# Mutating a minibinder against a DUF429 protein

The target is a DUF429 domain-containing protein from Paenibacillus.

Target sequence: MTIQSFVGIDGCKAGWMTVILSTEGNWTAKVYKELSELWRDYGDAKLLLIDMPIGLPSCMTAVRSCDLEARQLLQPKRASSIFSAPIRELLDVSSYSDANALSKQLTSRGLSKQAWFIIPKIRELDQLLQISPIAPKKLRESHPELCFTTLSGAPMLHNKQTEAGYEERIELLELLYPKARTIVQHTLAAYPRKAVARDDIVDALVLAISALLSRGNILTVPFIMERDETGLPMQITYPPKSLAE

Starting binder, the first reference: VNLDDVALIQAVLDVAGIDESVEAFLDAHFAEEYAEELLSGKKSKEAIKREVFFVLGIRPERAEALDAAIEERYEERKARRESGEEEDEEEEQ

All structures and binding effects described here are computed, not measured.

## 1. I18L+E33N+E51D

What happens when the binder takes I18L in a loop, E33N in helix 3 and E51D in helix 4?

The variant ranks worse. In the reference, I18 grazes target P76, K77 and S80, E33 hydrogen-bonds to target N100, and E51 forms a salt bridge with target R109. Shorter side chains might miss those polar partners, but the variant's placement is uncertain and no mutation can be singled out.

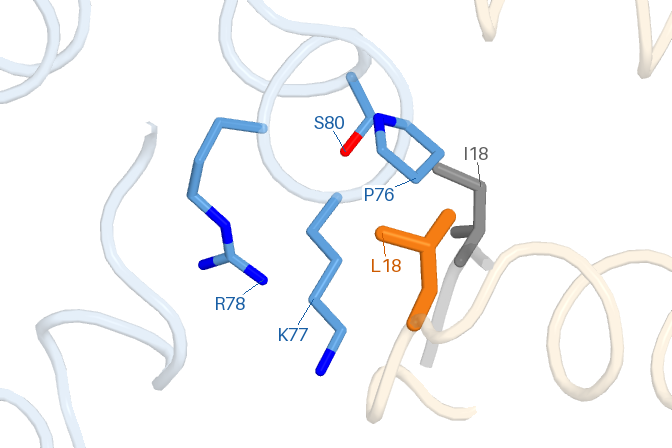
I18L near target P76, K77, R78 and S80, with the old side chain gray, the new one orange and target residues blue. The close-ups each come from a single predicted structure, whose polar contacts are dashed; the discussion ignores those that don't recur across predictions.

## 2. A31Q

How does the binder respond to the loop mutation A31Q?

The predicted effect is negative. A31 rests its methyl group against target G110. Glutamine may be too large for so close an approach, though there is no reliable model of the complex to check.

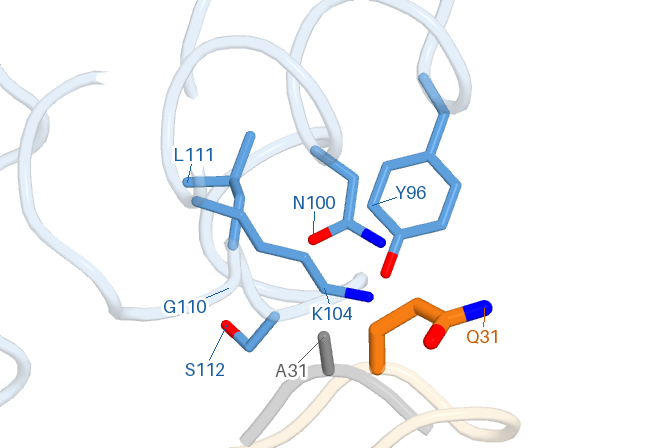
A31Q with target Y96, N100, K104 and G110 to S112.

## 3. E33R

What does reversing a charge in helix 3 with E33R do?

It ranks worse than the reference. Glutamate can accept a hydrogen bond from target N100, whereas arginine's side chain is a donor and brings positive charge near target K104. That mismatch is an inference, since the new contacts are unresolved.

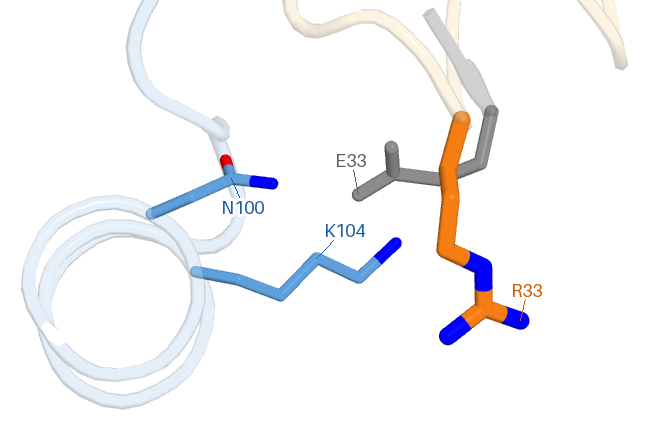
E33R beside target N100 and K104.

## 4. E33Y

How does an aromatic residue fare at the same position, as E33Y?

This variant ranks far worse. A rigid, neutral ring replaces the flexible acid that bonds to target N100. The binder cannot be placed with confidence, but bulk plausibly suits this polar site poorly.

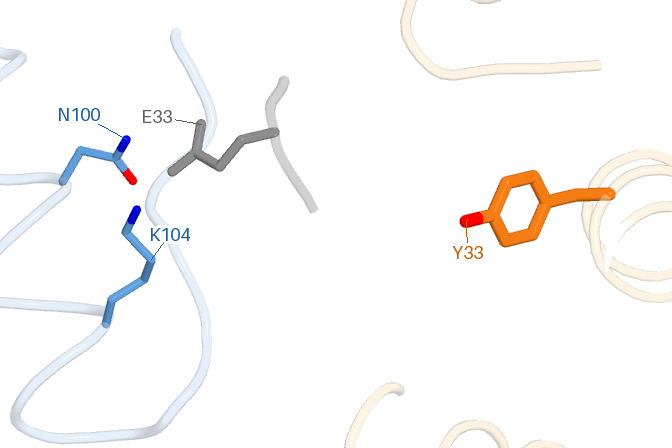
E33Y overlaid on the reference pose, beside target N100 and K104.

## 5. G17Q+E51Q+G57Y

What follows when G17Q+E51Q+G57Y replaces two loop glycines and an acid in helix 4?

The predicted effect is strongly negative. In the reference, G17 brushes target K77 and the G57 backbone hydrogen-bonds to target Q72. E51Q removes the charge paired with target R109, while the other mutations may restrict or crowd their loops. Without a dependable structure or single mutations, these causes remain entangled.

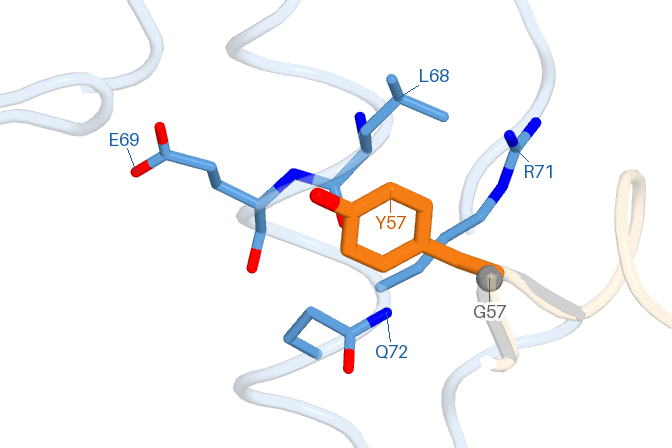
G57Y overlaid on the reference pose, with target L68, E69, R71 and Q72.

## 6. H29Y+A31L+G57Y

What comes of enlarging three binder residues with H29Y+A31L+G57Y?

The combination ranks far worse. H29, in helix 2, ordinarily bonds to the backbone of target S80 and lies against S80 and F83, while A31 and G57 meet target G110 and Q72. Added bulk could disturb any of these close fits, but the prediction gives no trustworthy arrangement to show which.

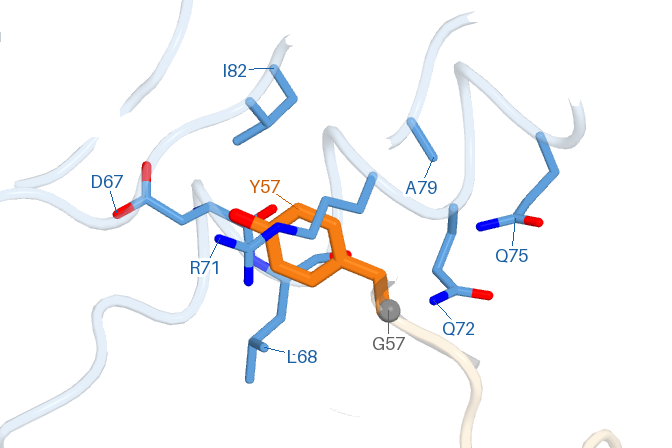
G57Y superimposed on the reference pose, with target residues including L68, R71, Q72 and Q75.

## 7. E33T

Does a small polar side chain, E33T, alter the ranking?

The ranking is essentially unchanged, and the reference stays. T33 gives up the hydrogen bond to target N100 and only skims N100 and K104. That bond therefore seems dispensable, so arginine and tyrosine probably suffer from what they add, such as bulk.

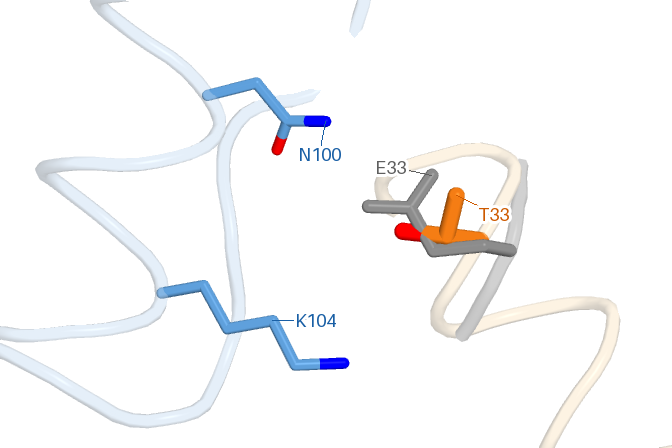
E33T beside target N100 and K104.

## 8. A16L+F30P+E75A

What is the result of A16L in helix 1, F30P in a loop and E75A in helix 5?

Together they rank worse. In the reference, A16 lightly contacts target P76, F30 grazes target R109 and S112, and binder E75 has no lasting target partner. Proline might distort the backbone between the binder's H29 and A31, but the variant's pose is uncertain and the mutations cannot be separated here.

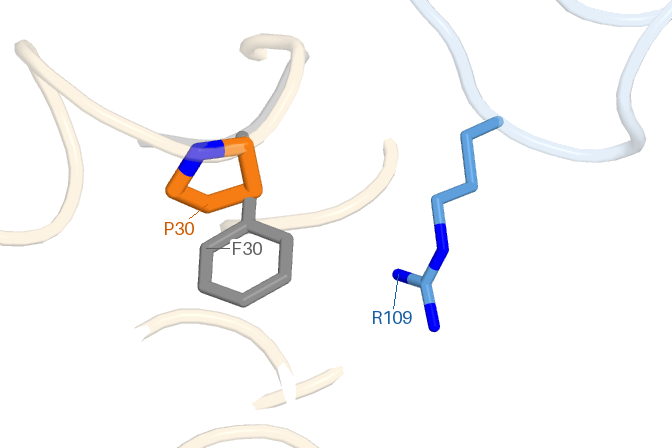
F30P near target R109.

## 9. A28T

How does helix 2 respond to A28T?

The predicted effect is neutral, and the mutation is not kept. Like alanine, T28 sits against target F83 and hydrogen-bonds through its backbone to target S112. Neighbouring H29 loses its contact with F83, apparently at little cost.

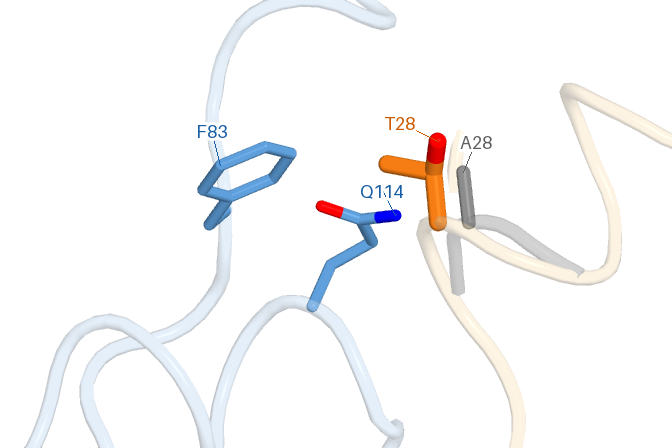
A28T with target F83 and Q114.

## 10. D19Q+A28L+G57Y

Where does D19Q+A28L+G57Y, spanning two loops and helix 2, place the binder?

It ranks worse. D19Q removes the charge behind a salt bridge to target R78, and A28L enlarges the residue facing target F83. The new contacts cannot be assigned reliably. G57Y has now appeared in three unfavorable variants, which makes it suspect, although none tests it alone.

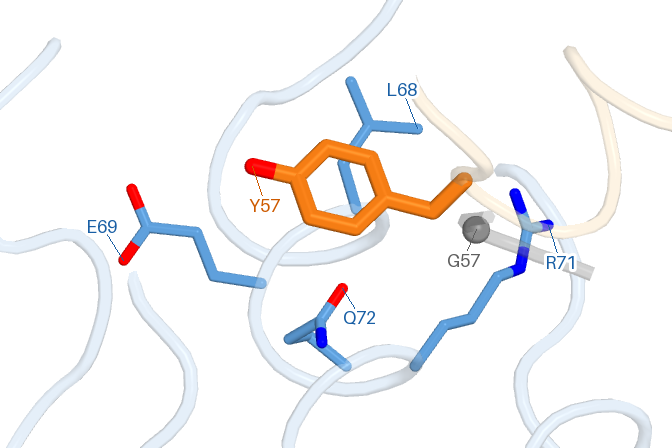
G57Y near target L68, E69, R71 and Q72.

## 11. G57A

What does adding just a methyl group, G57A, achieve?

The variant ranks about level with the reference and is set aside. A57 lies against target R71 and Q72 in place of glycine's backbone bond to Q72. Elsewhere, binder F25 meets target S80, and binder E32 gains a backbone bond to target Y96 and contact with K113. A small side chain seems tolerated, and extra contacts need not raise the ranking.

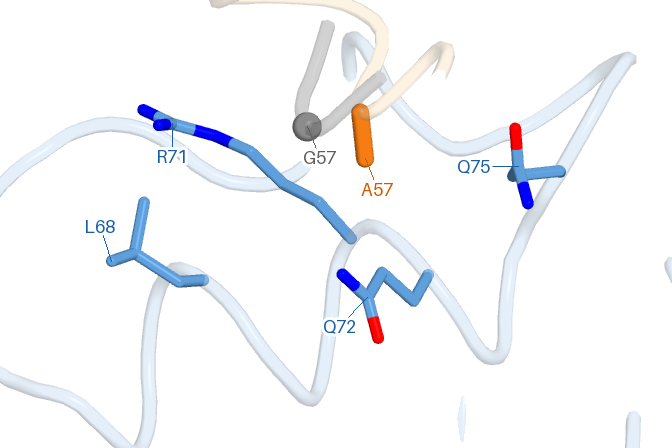
G57A with target L68, R71, Q72 and Q75.

## 12. Y34E

What happens when Y34E exchanges a ring for an acid in helix 3?

The predicted effect is positive, and this variant becomes the reference. Y34 has no consistent contact with the target, whereas E34 hydrogen-bonds to the backbone of target G110. A carboxylate is a good acceptor for a backbone NH, so the gain likely comes from engaging this target loop.

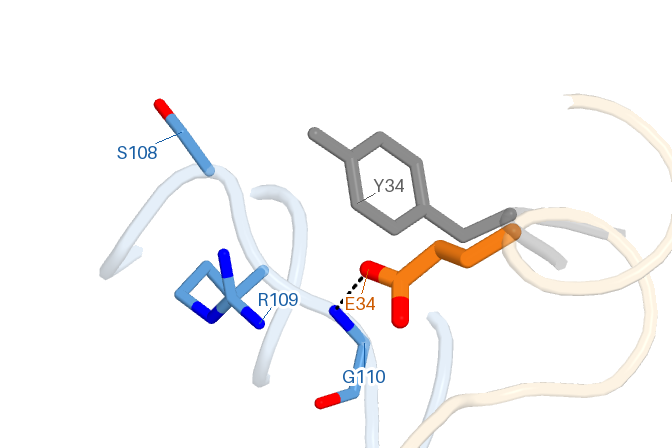
Y34E beside target S108, R109 and G110.

## 13. I18T+E20N+E33D

With E34 in place, how does I18T+E20N+E33D compare?

It ranks better, and all three mutations join the reference. In the binder loop, I18 lies against target K77 and S80, which the smaller T18 only brushes, and N20 retains E20's hydrogen bond to S80.

In the outgoing reference, E33 bonds to target N100 and both leans on and forms a salt bridge with K104. The shorter D33 keeps the two polar interactions without the close packing. Binder E32 also gains a backbone bond to target Y96, plus packing and a salt bridge with K113. These additions may contribute, but no one mutation can be credited.

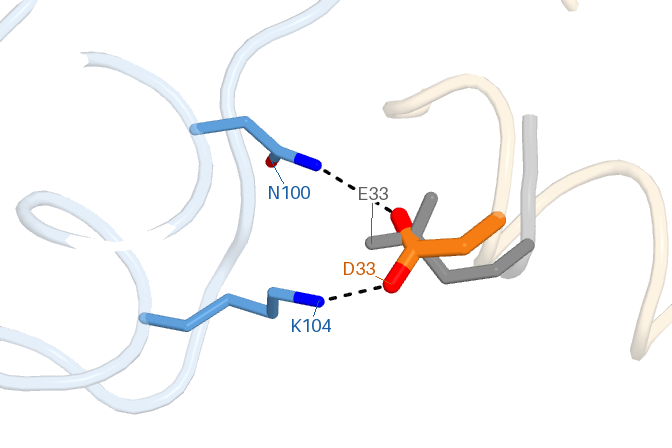
E33D beside target N100 and K104.

## 14. E32S

What does shortening the neighbouring helix 3 residue with E32S do?

The ranking hardly moves, so the reference keeps E32. Serine preserves the backbone bond to target Y96 but loses the packing against Y96 and K113 and the K113 salt bridge. Those side-chain contacts appear to add little, perhaps because water competes for the charged groups.

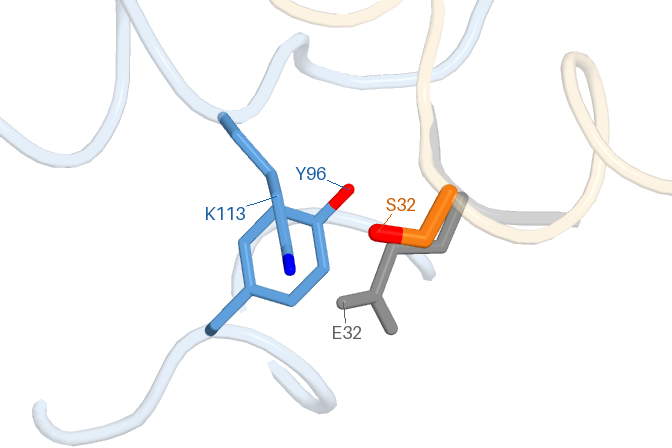
E32S with target Y96 and K113.

## 15. A16L

How does A16L, in helix 1, behave as the only mutation to the current reference?

The variant ranks better and becomes the reference. L16 only grazes target P76 and K77, where alanine grazed P76, so direct contact explains little. The adjoining binder loop changes more: the G17 and T18 backbones bond to target R78, and the D19 backbone bonds to target N159. D19 loses its salt bridge to R78, and binder R59 its contact with target Q72.

Leucine may thus act by repositioning the loop. The result also points toward F30P or E75A as the trouble in variant 8, although the background differs.

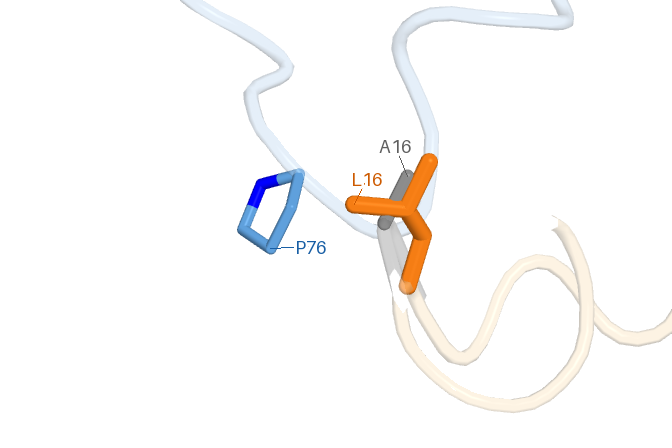
A16L near target P76.

## 16. F54A

What is the effect of removing a ring from helix 4 with F54A?

The predicted effect is about neutral, and F54 stays. Phenylalanine lies against target R109, whereas alanine makes no persistent target contact, and binder E51 also loses its salt bridge to R109. In exchange, binder E34 pairs with R109, the H29 backbone bonds to it, and A31 meets target L111. These new contacts may offset the losses.

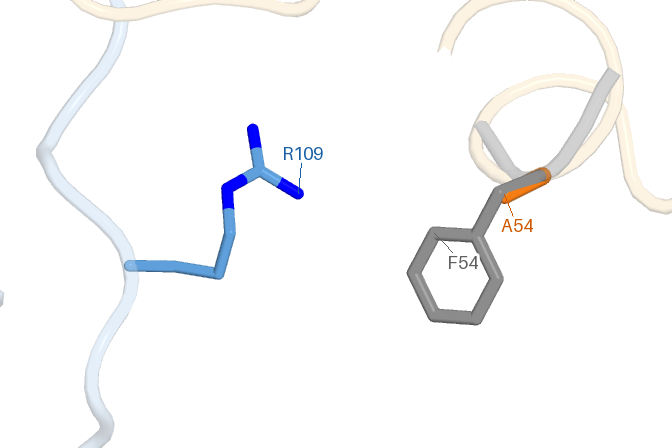
F54A beside target R109.

## What the target wants from a binder

The best design is variant 15, which carries A16L+I18T+E20N+E33D+Y34E and ranks far better than the start, with a confidently predicted interface.

Final sequence: VNLDDVALIQAVLDVLGTDNSVEAFLDAHFAEDEAEELLSGKKSKEAIKREVFFVLGIRPERAEALDAAIEERYEERKARRESGEEEDEEEEQ

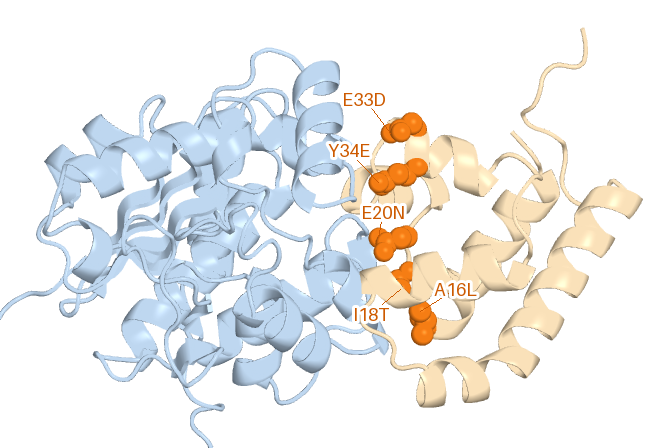
The final complex, with the target pale blue, the binder pale orange and side chains that differ from the start as orange spheres.

The predictions favor an acid at binder position 34 to engage the backbone of target G110. They also favor leucine at 16, followed by a loop whose backbone bonds to target R78 and N159. The polar residues T18, N20 and D33 are favored as a group, with N20 reaching target S80 and D33 reaching N100 and K104.

The rest of the modelled interface relies heavily on backbone bonds: binder D27 to target K113 and Q114, A28 to S112, E32 to Y96, and V55, L56 and G57 to R71, Q75 and Q72 respectively. Binder H29 engages target S80, and E51 pairs with target R109. Small residues suit binder positions 28, 31 and 57, while the side chains of E32 and F54 can each be trimmed with little predicted effect.

The predictions disfavor arginine and especially tyrosine at 33, and glutamine at 31. Tyrosine at 57 and proline at 30 also warrant caution, though that evidence comes only from combined mutations.